Point mutants of a minibinder against a sigma-70 region 4 protein

The target is an RNA polymerase sigma-70 region 4 domain-containing protein from Selenomonas.

Target sequence: MTAKEYLRHIRDAESDLRSAEADYQRARDDVMNLKAIEYDKDKVSNSHIGDLSDAIAALEKYAERVNAKWDELIAMREEAKERIGEIADGRYREVLMRRYIWGESWEYIAVGMGYSFRQVTRLHGGALRAIAEKMS

Starting binder sequence: MDLAERLLARVEALFDRYLKRVKKMLKRSKKGGDDDGDDDDRAERDDDRLQARYRFLVALRKATRELARFEEEEQKKKEKKDKKKKDDD

Backbone model:
Amino acid sequence: MTAKEYLRHIRDAESDLRSAEADYQRARDDVMNLKAIEYDKDKVSNSHIGDLSDAIAALEKYAERVNAKWDELIAMREEAKERIGEIADGRYREVLMRRYIWGESWEYIAVGMGYSFRQVTRLHGGALRAIAEKMS
Amino acid sequence: MDLAERLLARVEALFDRYLKRVKKMLKRSKKGGDDDGDDDDRAERDDDRLQARYRFLVALRKATRELARFEEEEQKKKEKKDKKKKDDD
Repeated sequence: MTAKEYLRHIRDAESDLRSAEADYQRARDDVMNLKAIEYDKDKVSNSHIGDLSDAIAALEKYAERVNAKWDELIAMREEAKERIGEIADGRYREVLMRRYIWGESWEYIAVGMGYSFRQVTRLHGGALRAIAEKMS
Repeated sequence: MDLAERLLARVEALFDRYLKRVKKMLKRSKKGGDDDGDDDDRAERDDDRLQARYRFLVALRKATRELARFEEEEQKKKEKKDKKKKDDD
């Protein structure tokens, strides 16, 4: 696994978390809709009770998935921050922290560090080589 | 307590456990962030992510408790309606 692929996993984990949060929210909306329909009726059948129970069981599964994705993201960030912290060059540490831990765009990084885009690109390449040495 | 109520209580308990863990993480992050001024922005940014997790989980637990309360209230309405129907017969 290359250094770039390693650091991309953090961004993928953030995307996966947002997807899991959206899935939970949709599952919650399904439970609320089923409850509103069933409680507006004078009677509740066994098939309606089963549908609501199934929807709430799905909600539990999505809640576990959201929490698992949060655990995964935090663990990846902590490991990456430790490896970045071992890099001797402070500019390499800063560009990697800004890009992969803090999620800044390349444009925002360039402005914040006082570099042109080309200078940031070169710095990033050096930073990737430096962190690759810490992965081995 | 019916099946739906039991399932909602399980979801609430999950969020209670998750929040307890996140609160411990927040305490550790603040202690680790008591460095001098050079790293204050980095510690604050990490605290922002953990604070976002905390707020998200609090909102989910609150929503689950409201759903459970709503179901309890609807159960009481059904019991009151059924009792009144018997008295009229």

All structures and effects described here are computed, with no laboratory measurement behind them.

If the starting binder, which serves as the first template, takes on arginine 10 to alanine and leucine 67 to isoleucine, its engagement with the target will likely be impaired. Arg10, in the first helix, forms a salt bridge with target Glu60, while Leu67, in the second, rests against target Val31 and Met32. The mutant has no reliable docked position, and either the lost charge or the altered branching could be responsible.

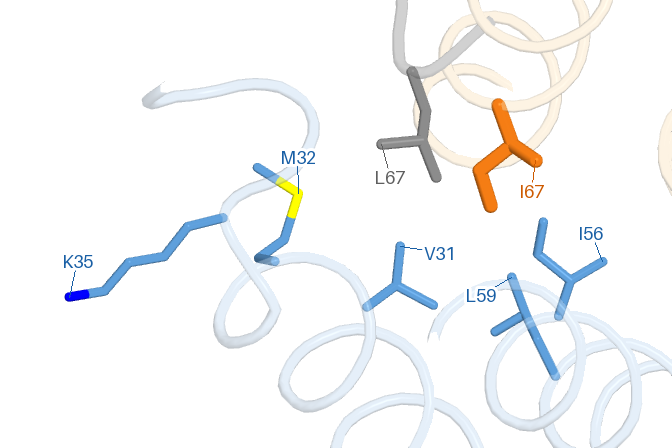
Leucine 67 to isoleucine near target Val31, Met32 and Lys35, with the old side chain in gray, the new one in orange and target residues in blue. Here and below, any dashes link polar atoms that lie close in one sampled model; the text goes by what most predictions agree on, which may be fewer bonds.

The mutant combining tyrosine 18 to tryptophan and methionine 25 to arginine is predicted to bind worse. In the template's first helix, Tyr18 meets target Asn67 and Met25 meets target Ile74. The mutations put a larger ring beside a polar residue and a charge beside a nonpolar one. The binder can no longer be placed with confidence, but the two effects cannot be separated.

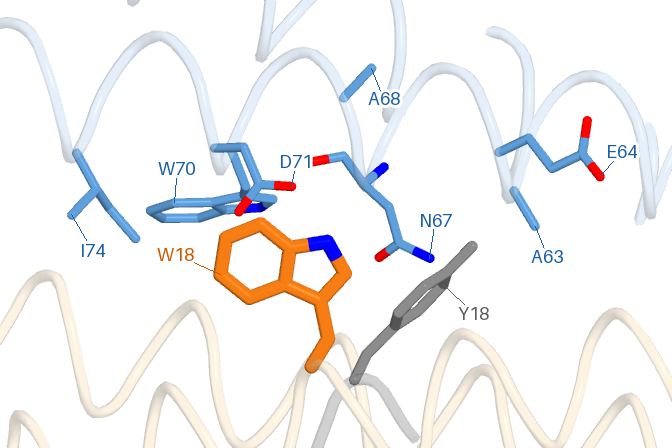
Tyrosine 18 to tryptophan near target Asn67, Trp70 and Asp71.

Compared with the template, leucine 60 to aspartate ranks lower for predicted binding. Leu60, in the second helix, lies against the ring of target Tyr24. A short, charged aspartate probably cannot replace this hydrophobic contact, and no dependable complex emerges.

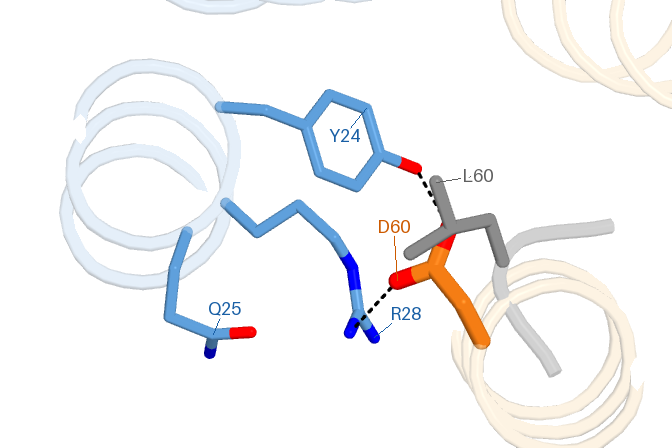
Leucine 60 to aspartate near target Tyr24, Gln25 and Arg28.

With arginine 53 to histidine and glutamate 74 to valine, predicted affinity goes down. From the second helix, Arg53 hydrogen-bonds to target Asn67, leans on target Trp70 and pairs with target Asp71, while Glu74 touches target Tyr39. The mutant's placement is uncertain. Histidine lacks arginine's reach and dependable charge, although the valine may also contribute.

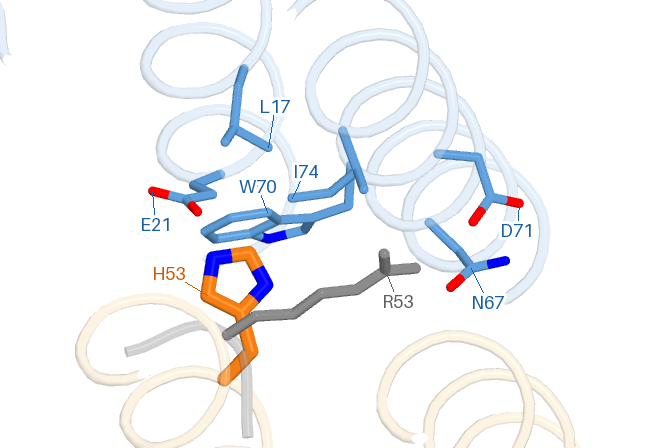
Arginine 53 to histidine, overlaid on the template's pose, near target Asn67, Trp70 and Asp71.

Changing arginine 45 to methionine will likely weaken engagement. Arg45, in the loop between the binder's helices, lies against target Trp102 and forms a salt bridge with target Glu104. Methionine retains a long side chain but no charge, and the mutant fails to dock convincingly, suggesting that the ion pair helps secure the loop.

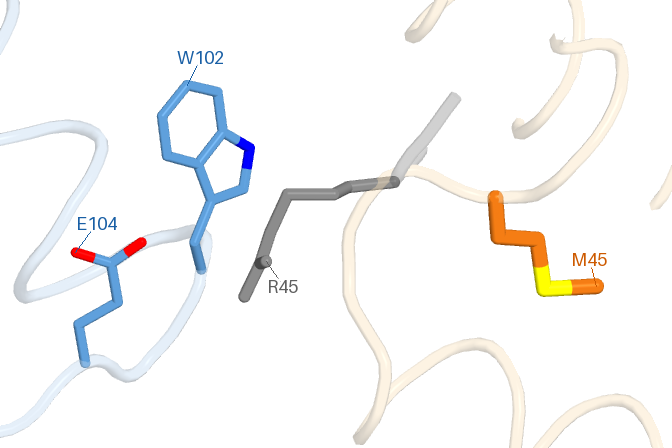
Arginine 45 to methionine near target Trp102 and Glu104.

The mutant carrying arginine 42 to tryptophan and arginine 49 to leucine is expected to bind less well. Arg42, in the loop, contacts target Trp102. Arg49, in the second helix, pairs with target Glu14 but also sits near the like-charged target Arg77. Leucine would remove both the attraction and the repulsion. No binding position is well supported, and this mutant alone cannot show which mutation is responsible.

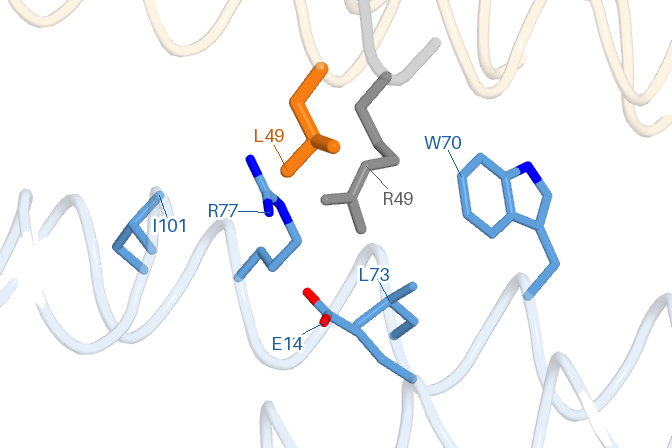
Arginine 49 to leucine near target Glu14, Trp70 and Arg77.

Against the template, leucine 8 to methionine ranks lower in modelled binding. Leu8, early in the first helix, makes a hydrophobic contact with target Ile56. Methionine is similarly nonpolar, so that contact does not explain why the docking becomes unreliable.

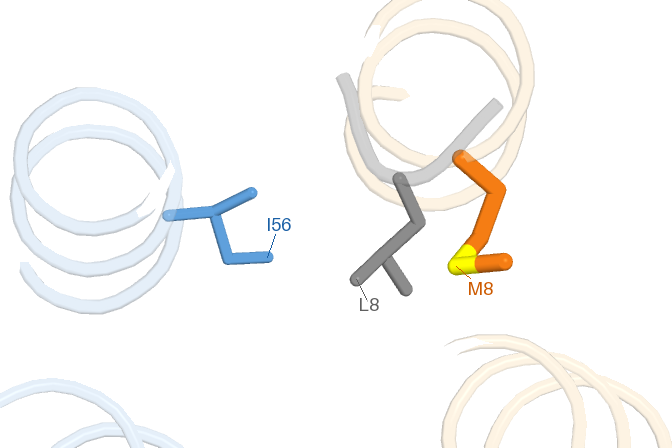
Leucine 8 to methionine, overlaid on the template's pose, beside target Ile56.

For leucine 8 to phenylalanine, computed affinity falls. An aromatic ring replaces the leucine beside target Ile56, and the complex is again poorly defined. Since flexible methionine also fares worse, bulk alone is an unlikely cause. Leucine's particular shape may matter, or the starting interface may simply be easy to disturb.

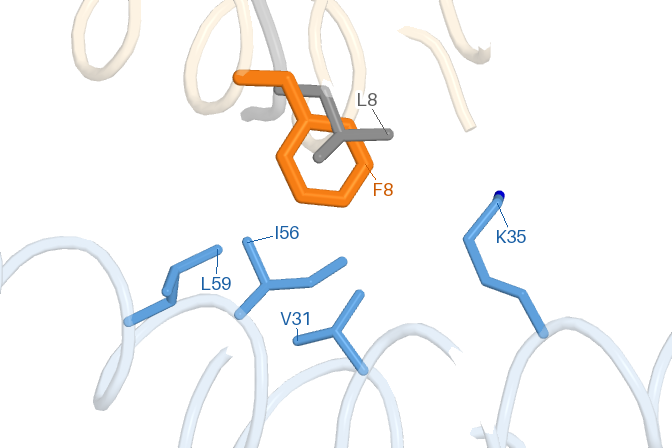
Leucine 8 to phenylalanine near target Ile56 and Leu59.

If the binder acquires phenylalanine 15 to tyrosine, its hold on the target will likely loosen. Phe15 projects from the first helix against target Tyr24 and Ala63. The mutant adds only a hydroxyl yet has no settled position, perhaps because this largely nonpolar site needs a close fit to the unmodified ring.

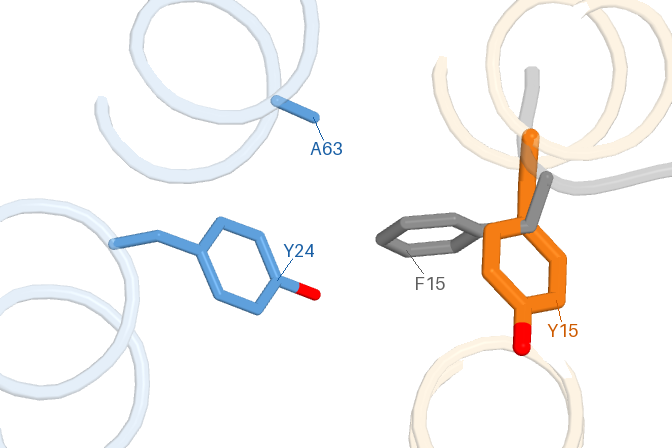
Phenylalanine 15 to tyrosine near target Tyr24 and Ala63.

The tyrosine 18 to lysine mutant is predicted to bind far better. Whereas Tyr18 touches only target Asn67, Lys18 keeps that contact, lies along target Trp70 and forms a salt bridge with target Asp71. Lysine appears to suit the site because its hydrocarbon stem can cover the ring while its charged tip reaches the carboxylate, a pairing that neither tyrosine nor tryptophan offers. Elsewhere, binder Val11, Phe15 and Leu50 gain contacts with target Tyr24, Val66 and Arg77, respectively. This mutant becomes the template.

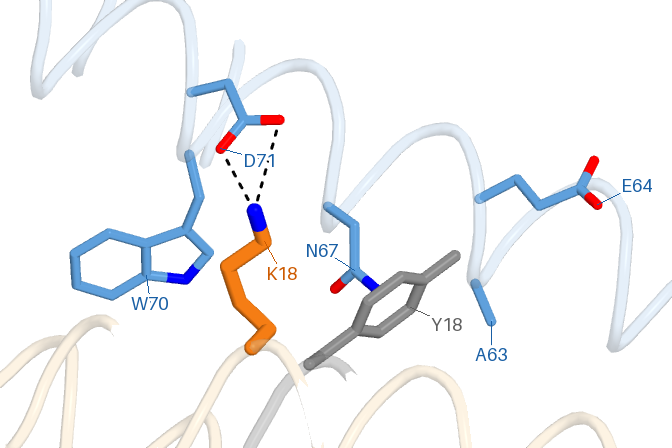
Tyrosine 18 to lysine near target Asn67, Trp70 and Asp71.

Relative to this template, glutamate 66 to tyrosine with glutamate 71 to arginine ranks far lower for predicted binding. These second-helix glutamates form salt bridges with target Arg28 and Lys35, respectively. The mutations remove both acids and bring a positive charge to a basic patch. Together these changes plausibly account for the loss of a credible complex, though neither is tested alone.

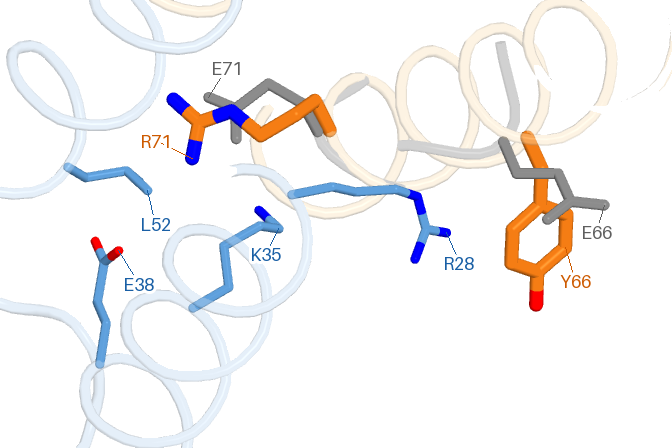
Glutamate 71 to arginine and glutamate 66 to tyrosine, overlaid on the template's pose, near target Arg28 and Lys35.

With phenylalanine 15 to leucine, predicted affinity drops sharply. Phe15 now spans target Tyr24, Ala63 and Val66, and the leucine mutant cannot be positioned reliably. Leucine probably fills too little of this site. Taken with the tyrosine result, this suggests a preference for the size and nonpolar character of phenylalanine.

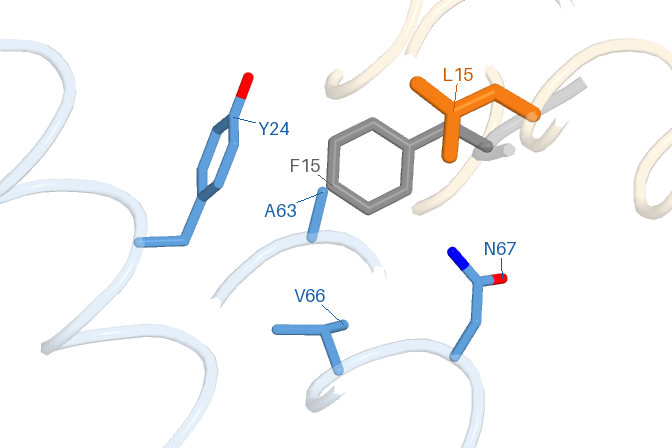
Phenylalanine 15 to leucine near target Tyr24, Ala63 and Val66.

Introducing arginine 53 to glutamate will likely impair engagement severely. In the current template, Arg53 pairs with target Glu21 and rests on target Trp70, despite the nearby positive charge of target Arg18. Glu53 loses both favorable contacts and faces Glu21 with a like charge, which probably drives the decline. The binder shifts, and although its Lys18 gains a hydrogen bond to target Asn67, its Leu14, Arg45 and Leu50 lose links to target Asn67, Glu104 and Arg77, respectively.

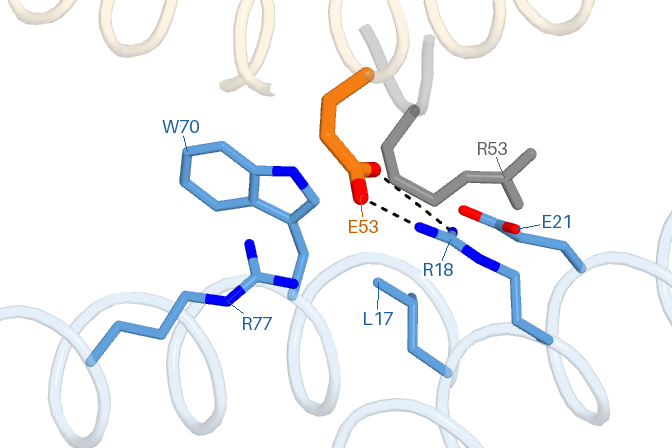
Arginine 53 to glutamate near target Arg18, Glu21 and Trp70.

The mutant with alanine 63 to phenylalanine and glutamate 71 to aspartate is modelled as binding worse. Binder Ala63, in the second helix, touches target Arg28 and makes a backbone hydrogen bond to it. Phe63 loses that bond but extends to target Val31, Met32 and Leu59, while the shorter Asp71 gives up the salt bridge to target Lys35. The binder moves, picking up contacts with target Asn67, Trp70 and Trp102, but its Val11 and Phe15 both leave target Tyr24. Either the larger ring or the shorter acid could underlie the result.

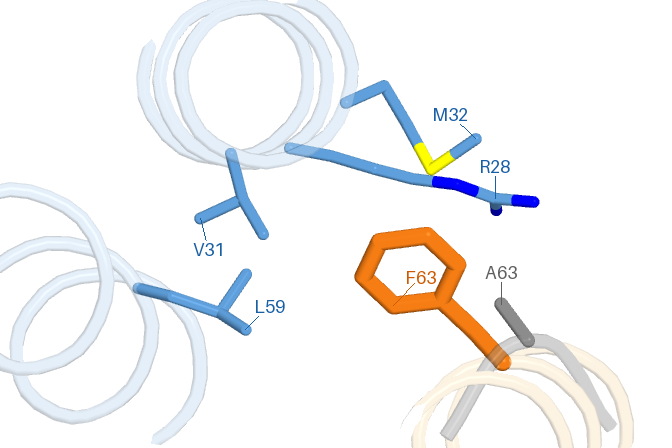
Alanine 63 to phenylalanine, with the template overlaid on the new pose, near target Arg28, Val31, Met32 and Leu59.

Set beside the template, leucine 57 to isoleucine ranks far lower in computed binding. Leu57, in the second helix, sits against target Trp70, and the mutant has no trustworthy docking. Isoleucine is equally large but branches nearer the backbone, which may spoil the fit to the ring or strain the helix.

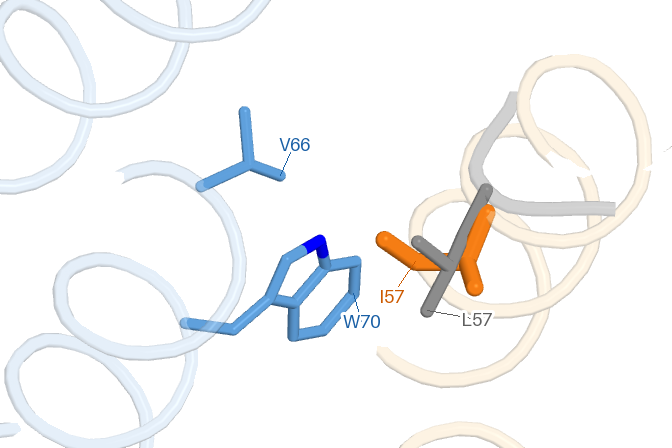
Leucine 57 to isoleucine near target Val66 and Trp70.

For arginine 42 to tryptophan on its own, predicted affinity rises. Arg42 touches target Trp102 from the loop, whereas Trp42 has no persistent target contact in this mutant, so the contacts do not explain the gain. The result casts suspicion on Leu49 in the earlier double mutant, although that one was built on a different template. Trp42 joins Lys18 in the template.

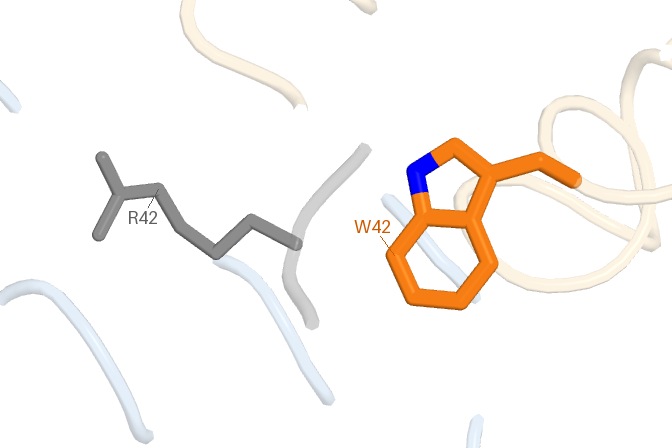
Arginine 42 to tryptophan, with the previous template overlaid on the new pose and no target residue near enough to draw.

If the binder takes on valine 11 to isoleucine and phenylalanine 70 to tryptophan, its engagement will likely be enhanced. In the first helix, Ile11 keeps valine's contacts with target Tyr24 and Glu60 and adds target Leu59 and Ala63. In the second, binder Trp70 reaches target Met32 and Lys35, where Phe70 has no lasting contact in the template. Binder Met25 also gains target Glu78. Both larger side chains appear to fill available space, though their separate contributions are unknown. Both mutations enter the template.

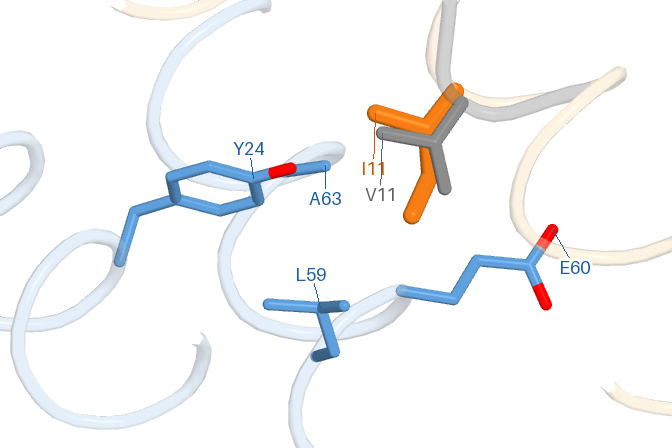
Valine 11 to isoleucine near target Tyr24, Leu59, Glu60 and Ala63.

The mutant pairing leucine 14 to isoleucine with leucine 50 to tryptophan is predicted to bind worse. In the first helix, Leu14 covers target Ala63, Glu64 and Asn67, of which Ile14 retains only Asn67. In the second, Trp50 keeps leucine's contact with target Trp70, adds target Leu73 and Arg77, and hydrogen-bonds to the backbone of target Ile101. Binder Asp46 gains a salt bridge to target Arg77, but binder Met25 and Arg49 lose target Glu78 and Trp102, respectively. The losses may outweigh the new contacts, but neither mutation is isolated, and the template stands.

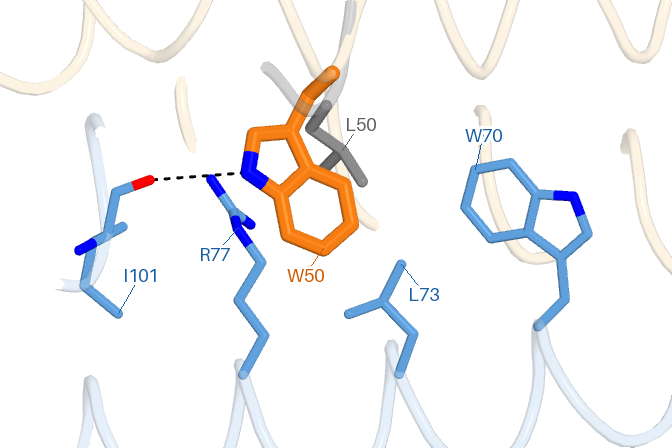
Leucine 50 to tryptophan near target Trp70, Leu73, Arg77 and Ile101.

The best design overall carries Ile11, Lys18, Trp42 and Trp70. It is predicted to bind far better than the starting binder and has a confidently modelled interface, in which its Trp42 now touches target Glu94 and Trp102.

Final binder sequence: MDLAERLLARIEALFDRKLKRVKKMLKRSKKGGDDDGDDDDWAERDDDRLQARYRFLVALRKATRELARWEEEEQKKKEKKDKKKKDDD

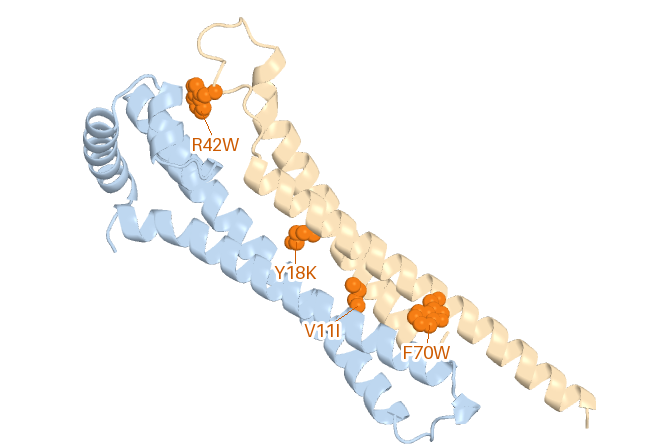
The final complex, with the target in pale blue, the binder in pale orange and side chains that differ from the start as orange spheres.

For this target, the predictions favor closely fitted nonpolar side chains flanked by complementary charges. Around target Tyr24, they favor binder Phe15 and Leu60. Around target Trp70, they favor binder Leu57 and long, positive side chains: Lys18 reaching target Asp71, the clearest single gain, and Arg53 reaching target Glu21. In the loop, they favor Arg45 opposite target Glu104 and, for unclear reasons, tryptophan at position 42. Results from paired mutations also support the larger hydrophobic residues Ile11 and Trp70 in the binder, and keeping its Glu66 and Glu71 opposite target Arg28 and Lys35.

The predictions disfavor an acid at binder position 53 or 60, loss of the charge at 45, and seemingly mild replacements of Leu8, Phe15 or Leu57. Extra contacts from a bulky ring are no assurance of better predicted binding, as the double mutants containing Phe63 or Trp50 both rank below their templates.